The target was a MarR-type helix-turn-helix domain protein from Actinomycetes, possibly one domain of a longer chain. Its site combined helices and adjoining loops, with a small hydrophobic patch among charged side chains.

Target sequence: MRGTSLTEAQRRVLAVLSHGGLLSIDQISRDAELTRLRARTIVSALRGRGLVAPGVGIGSGRYRITSSGLARARVRAA

The starting binder was a 114-residue nanobody: DVQLQESGGGLVQAGGSLRLSCAASGSWSDFLLTGWWRQAPGKEREFVARIARDGSLYLADSVKGRFTISIDSAENTLALQMNRLKPEDTAVYYCFAIRDYQYWGQGTQVTVSS

Numbering is sequential along each chain, not by an antibody scheme. All structures and outcomes here were computed, and none was measured at the bench.

At the start, binder L32 lay against target R12 and E33, while binder L33, F47 and I98 met target V16, H19 and A15, respectively. Binder R50 and R53 formed salt bridges to target D31 and E33.

## Step 1: D54G

D54, in CDR2, only grazed target R30. When D54G was introduced, predicted binding improved, and the variant became the incumbent. Glycine made no lasting contact, but binder A52 and S56 now engaged target D31, and binder L32 reached target A32. Removing a carboxylate near D31 probably let the loop settle closer.

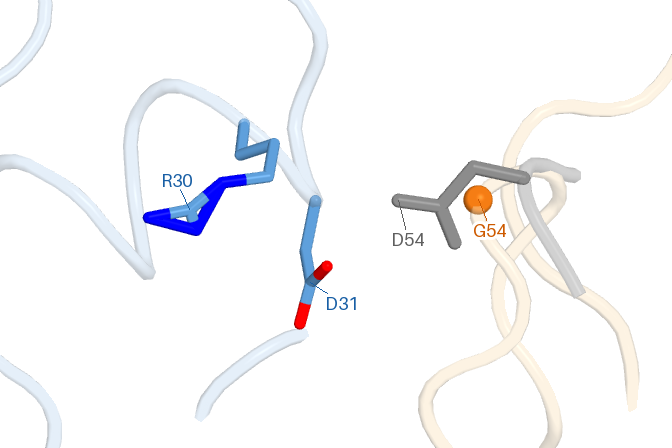
D54G beside target R30 and D31, with the old side chain gray, the new residue orange and target residues blue. Here and below, any dashes link polar atoms that lie close in one sampled model; the description keeps to bonds found in a majority of the models.

## Step 2: R50Y and R99H

R50, in CDR2, paired with target D31 and hydrogen-bonded to the V16 backbone; R99, in CDR3, brushed target R12. The pair amounted to a predicted downgrade. Tyrosine kept the backbone bond and leaned on target H19 but could not replace the salt bridge, the likeliest cost. H99 remained peripheral.

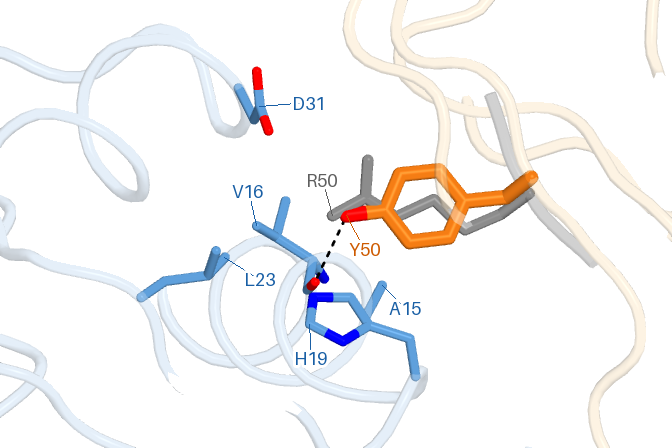
R50Y among target A15, V16, H19, L23 and D31.

## Step 3: R53Y and D100Y

R53, in CDR2, bridged to target E33, whereas D100, in CDR3, scarcely reached target E8. This variant was predicted to associate far less readily than the incumbent. It could not be placed reliably, so blaming the loss of the arginine's charge rests on the earlier structure.

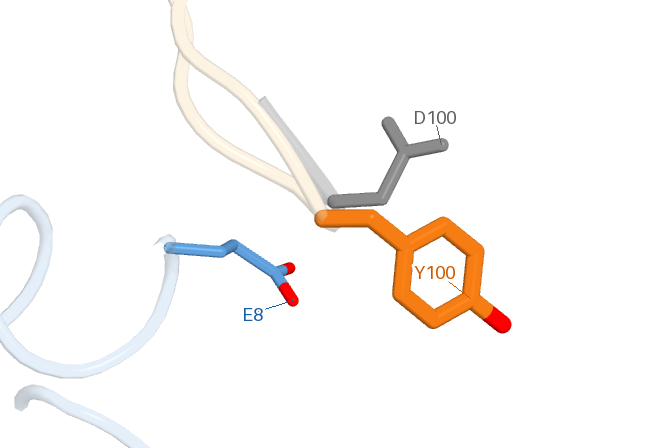
D100Y near target E8, with the variant laid onto the earlier design's pose.

## Step 4: L33V, R50V, A52K and Y101R

L33, in CDR1, covered target A15 and V16; binder R50 and A52 both met target D31, and Y101 skimmed target E8. Modelled binding deteriorated. In a shifted pose, V33 kept its packing and V50 and R101 had no steady partners, while K52 took over the salt bridge and backbone bond of R50. Relocating the charge was apparently insufficient, though four mutations blur the cause.

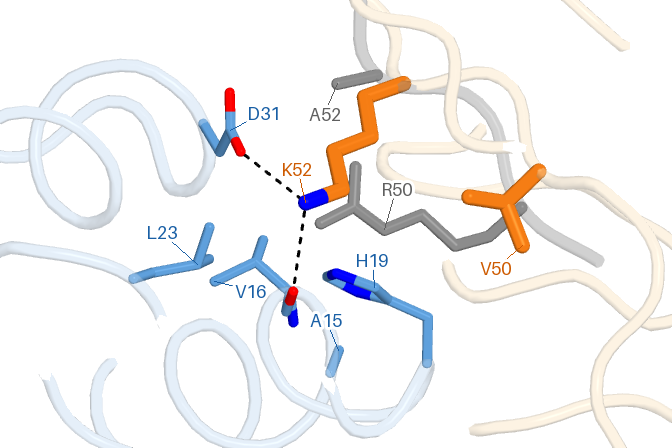
A52K and R50V near target V16, H19 and D31.

## Step 5: R50A and Y58R

In CDR2, R50 held target V16 and D31, and Y58 rested on target H19. Taking on both mutations brought a predicted loss of binding. The pose moved, A50 lost touch, and R58 bridged to target D31 instead. Again, a cation supplied from elsewhere seemed a poor substitute for R50.

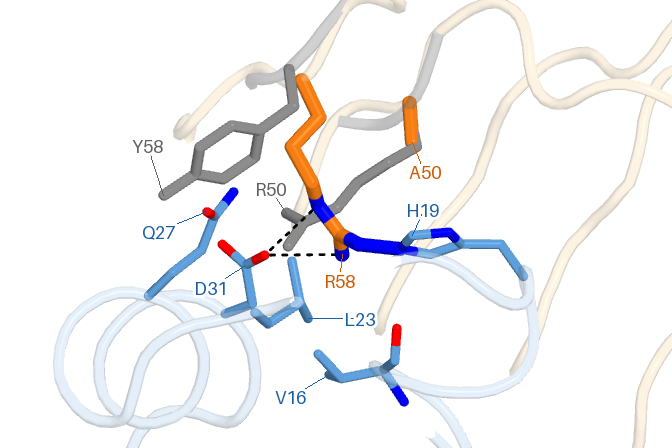
Y58R and R50A near target V16, L23 and D31, with the old binder laid onto the new pose.

## Step 6: L32I, L33Q, I98V and D100Q

The two CDR1 leucines spanned target R12, A15, V16, A32 and E33; I98 touched target R12, and D100 grazed target E8. With these mutations, predicted binding was essentially unchanged, and the incumbent stayed. I32 lost target A32, Q33 packed only lightly, and V98 met target A15. The pose shifted, giving binder W37 and R50 hydrogen bonds to target H19, which may have offset the looser packing.

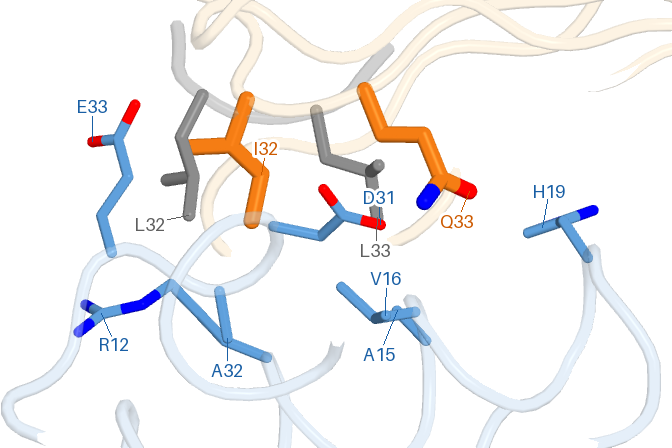
L32I and L33Q facing target R12, A15, V16 and E33.

## Step 7: R53K and Y58F

Binder R53 paired with target E33, and Y58 lay on target H19. Conservative as they looked, the mutations were a computed downgrade. F58 kept that contact and added target L23, but K53 hardly reached E33. The shorter lysine is the more obvious suspect, although it was not tested alone.

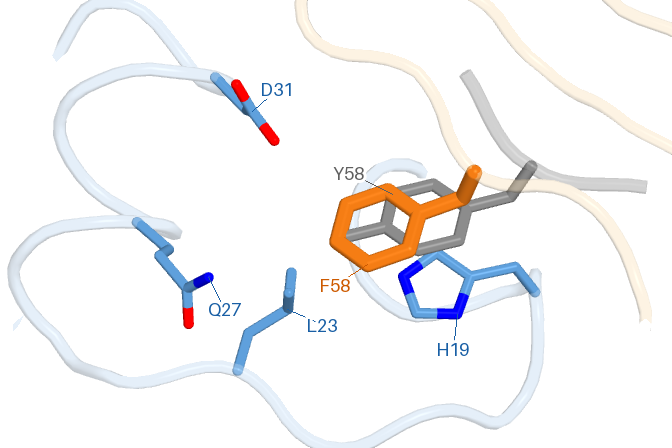
Y58F beside target H19, L23, Q27 and D31.

## Step 8: L33K

Binder L33 sat on the hydrophobic side chains of target A15 and V16. The lysine variant was expected to bind far less readily than the incumbent. No dependable pose emerged. Most likely, burying a charge against this nonpolar patch cost too much, a penalty that the neutral glutamine of step 6 had avoided.

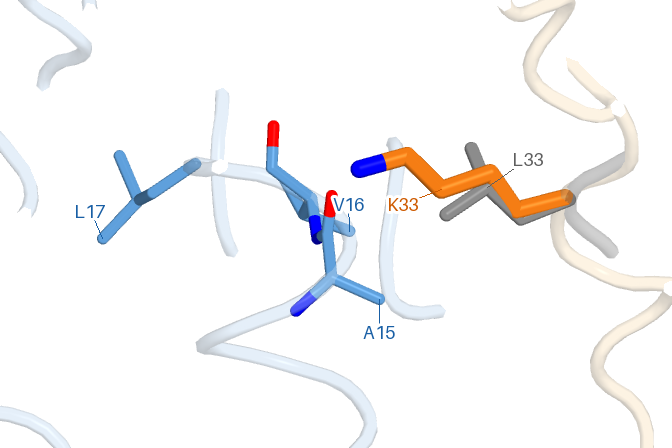
L33K near target A15, V16 and L17, with the variant laid onto the earlier design's pose.

## Step 9: Y58W

Binder Y58 leaned against target H19. With tryptophan there, modelled binding held steady, and the mutation was not kept. The larger ring lay on target L23 instead, and binder W104 lost target R76. Extra aromatic surface seemed merely to trade one contact for another.

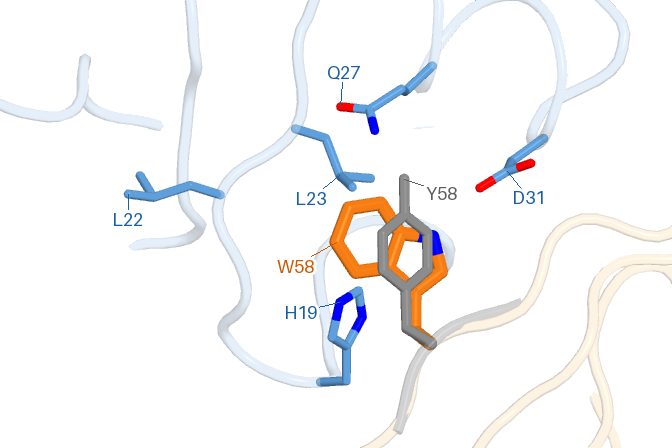
Y58W near target H19 and L23, with the old binder laid onto the new pose.

## Step 10: R53K and D100R

Binder R53 bridged to target E33, while D100 sat at the edge of contact with target E8. Adopting the pair meant a loss of predicted binding. Yet K53 kept its salt bridge, and R100 made another with E8. Binder L33 and R50 each traded a contact with target A15 or V16 for H19, but the contacts do not clearly explain the result.

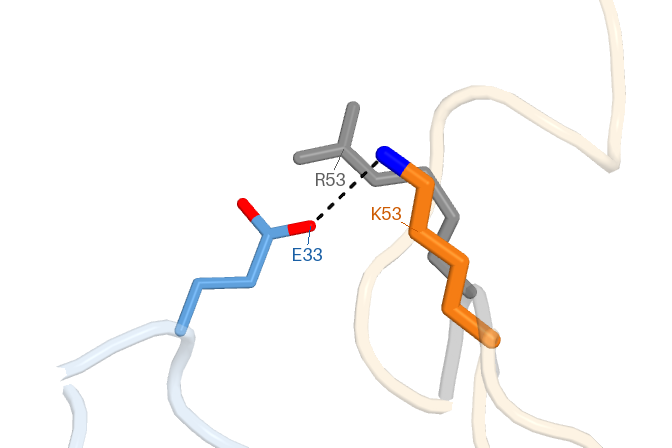
R53K opposite target E33.

## Step 11: Y101T and Q102E

In CDR3, Y101 and Q102 made only glancing contact with target E8 and A73. When both mutations entered the incumbent, computed binding improved, and they were carried forward. The pose shifted: binder E102 and W37 hydrogen-bonded to target H19, L33 moved onto it from target A15 and V16, and F47 reached target G20. T101 only brushed target R76. Better enclosure of the histidine plausibly helped, though neither mutation can take sole credit.

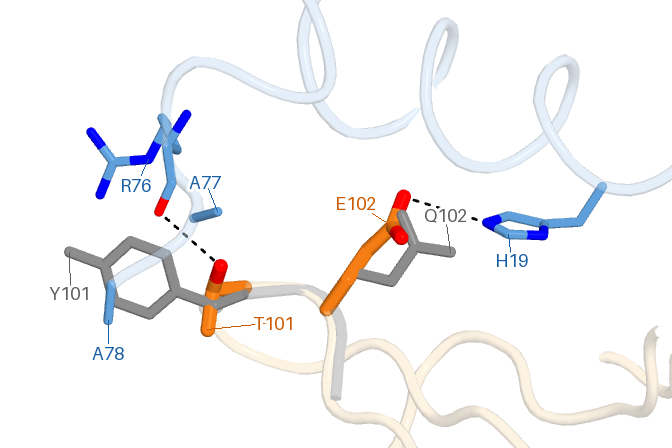
Q102E and Y101T near target H19 and R76, with the old binder laid onto the new pose.

## Step 12: I98H

Binder I98 now made only faint contact with target A15 and H19. I98H proved a predicted upgrade and joined the incumbent. The histidine settled against A15, and binder E102 added packing on H19. The flat ring may have fitted this space better than branched isoleucine.

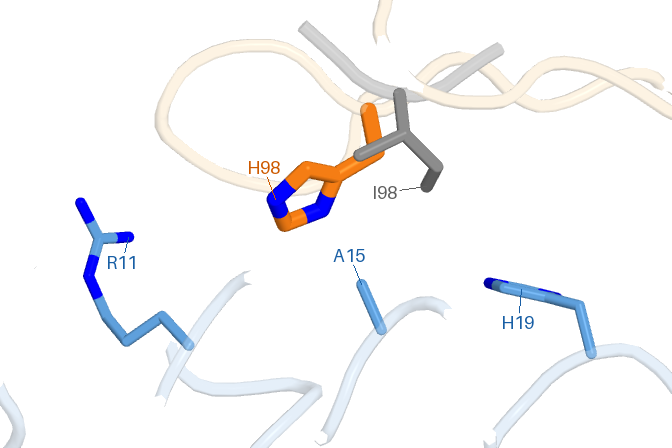
I98H beside target R11, A15 and H19.

## Step 13: L32R, L33I, Y58G and D100L

In this incumbent, L32 lay against target R12, A32 and E33, L33 on target A15 and V16, and Y58 on target G20 and L23; D100 grazed target R11. The variant was modelled as associating much less readily. R32 gained a salt bridge to E33 but brought its charge close to R12, while I33 kept only V16 and G58 lost its packing. Repulsion and lost surface could both have contributed.

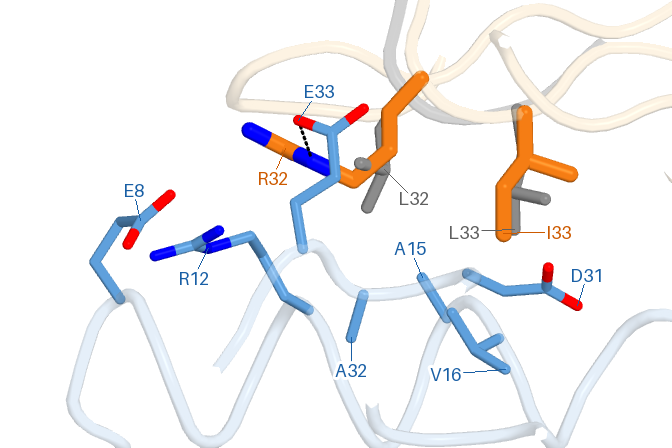
L32R and L33I facing target R12, V16, A32 and E33.

## Step 14: F96L

F96, at the base of CDR3, pressed against target H19. With leucine there, predicted binding fell below the incumbent's. L96 still touched the histidine, but binder W104 no longer did, suggesting that the phenyl ring helped organize the side chains around it.

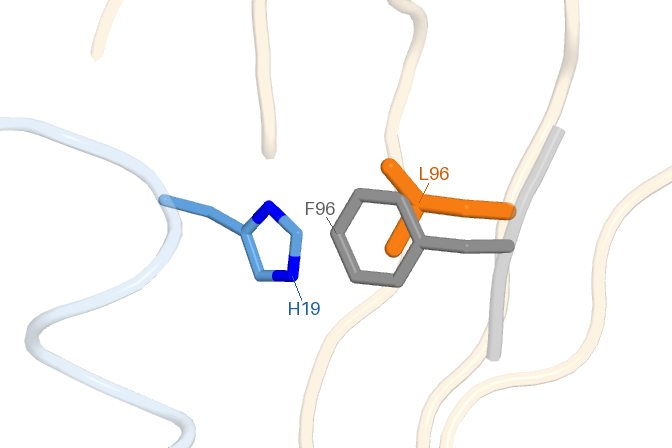
F96L next to target H19.

## Step 15: L33I, G54S, S56G and Y58V

Binder L33 covered target A15 and V16, G54 had no steady partner, S56 hydrogen-bonded to target D31, and Y58 lay over target G20 and L23. Taking on all four improved predicted binding and gave a new incumbent. S54 now supplied the bond to D31, I33 held V16, and V58 held G20. Binder R50 switched from the backbone of target H19 to that of V16. The slimmer CDR2 may have seated better, but the individual contributions cannot be separated.

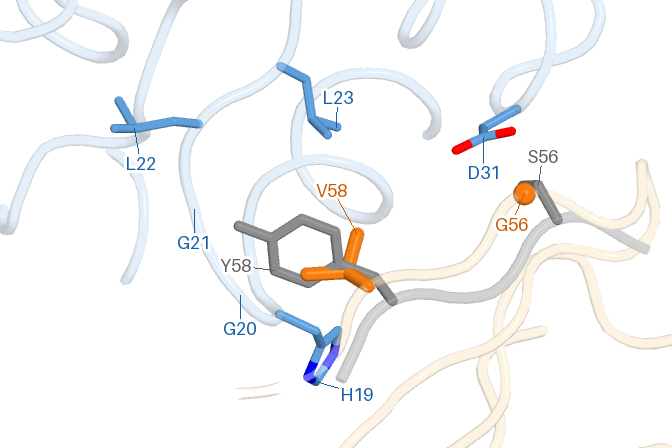
Y58V and S56G near target G20, L23 and D31.

## Step 16: I33K and S54E

Binder I33 rested on target V16, and S54 bonded to target D31. When these charges were introduced, predicted binding weakened sharply, leaving no trustworthy pose. Lysine at binder position 33 had done similar damage alone, and a glutamate beside D31 may have added repulsion.

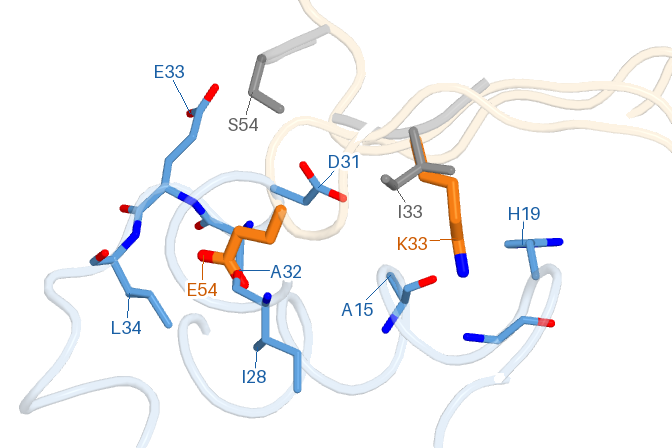
I33K and S54E near target A15 and D31, with the variant laid onto the earlier design's pose.

## Step 17: R53K and H98I

Binder R53 still paired with target E33, and H98 sat on target A15. The combination was a downgrade in modelled binding. I98 retained A15, but K53 lost the salt bridge and binder L32 slipped off target A32 and E33. Both mutations may have hurt, since H98I also undid an earlier gain.

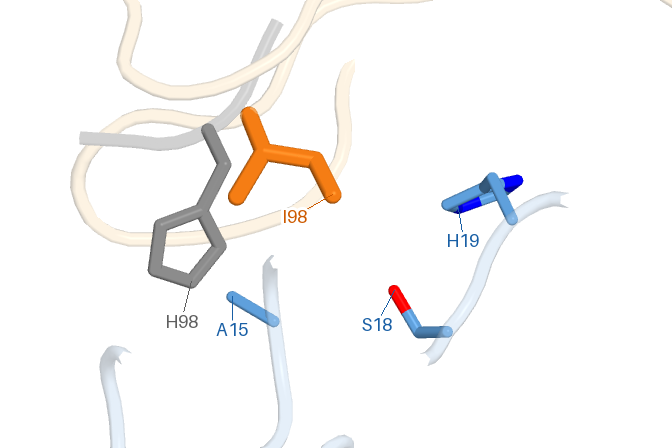
H98I beside target A15, S18 and H19.

## The final design

The best design came from step 15, with predicted binding far better than at the start and a confidently modelled interface. Relative to the starting nanobody, it carried L33I, D54S, S56G, Y58V, I98H, Y101T and Q102E.

Final sequence: DVQLQESGGGLVQAGGSLRLSCAASGSWSDFLITGWWRQAPGKEREFVARIARSGGLVLADSVKGRFTISIDSAENTLALQMNRLKPEDTAVYYCFAHRDTEYWGQGTQVTVSS

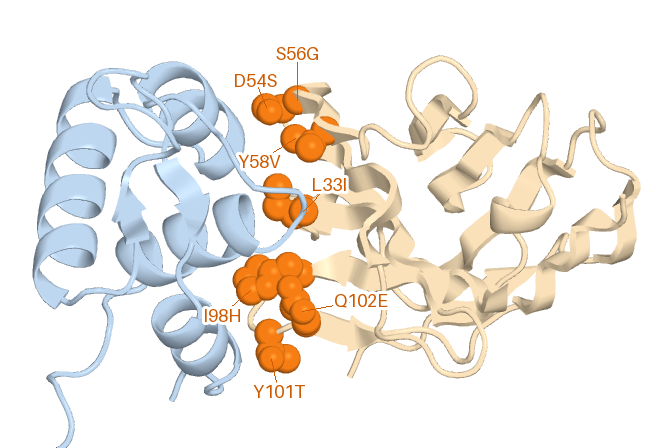
The whole final complex, with the target pale blue, the binder pale orange and side chains that differ from the start as orange spheres.

The predictions favored a binder that served three parts of the site. The acidic pair, target D31 and E33, was best met by binder R50 and R53, with a small neutral residue at 54. Every variant replacing either arginine fared worse, though always alongside other mutations. The surface around target R12, A15 and V16 suited aliphatic residues at binder positions 32 and 33, and histidine at 98. Target H19 was best surrounded by binder aromatics W37, F47 and F96, with E102 as a hydrogen-bond partner. Binder position 58 was more forgiving, accepting tryptophan or, in combination, valine.

The predictions argued against lysine at binder position 33, an acid at 54, leucine at 96 and, less certainly, arginine at 32. Variants with new or relocated salt bridges fared worse than the incumbents that kept the original two.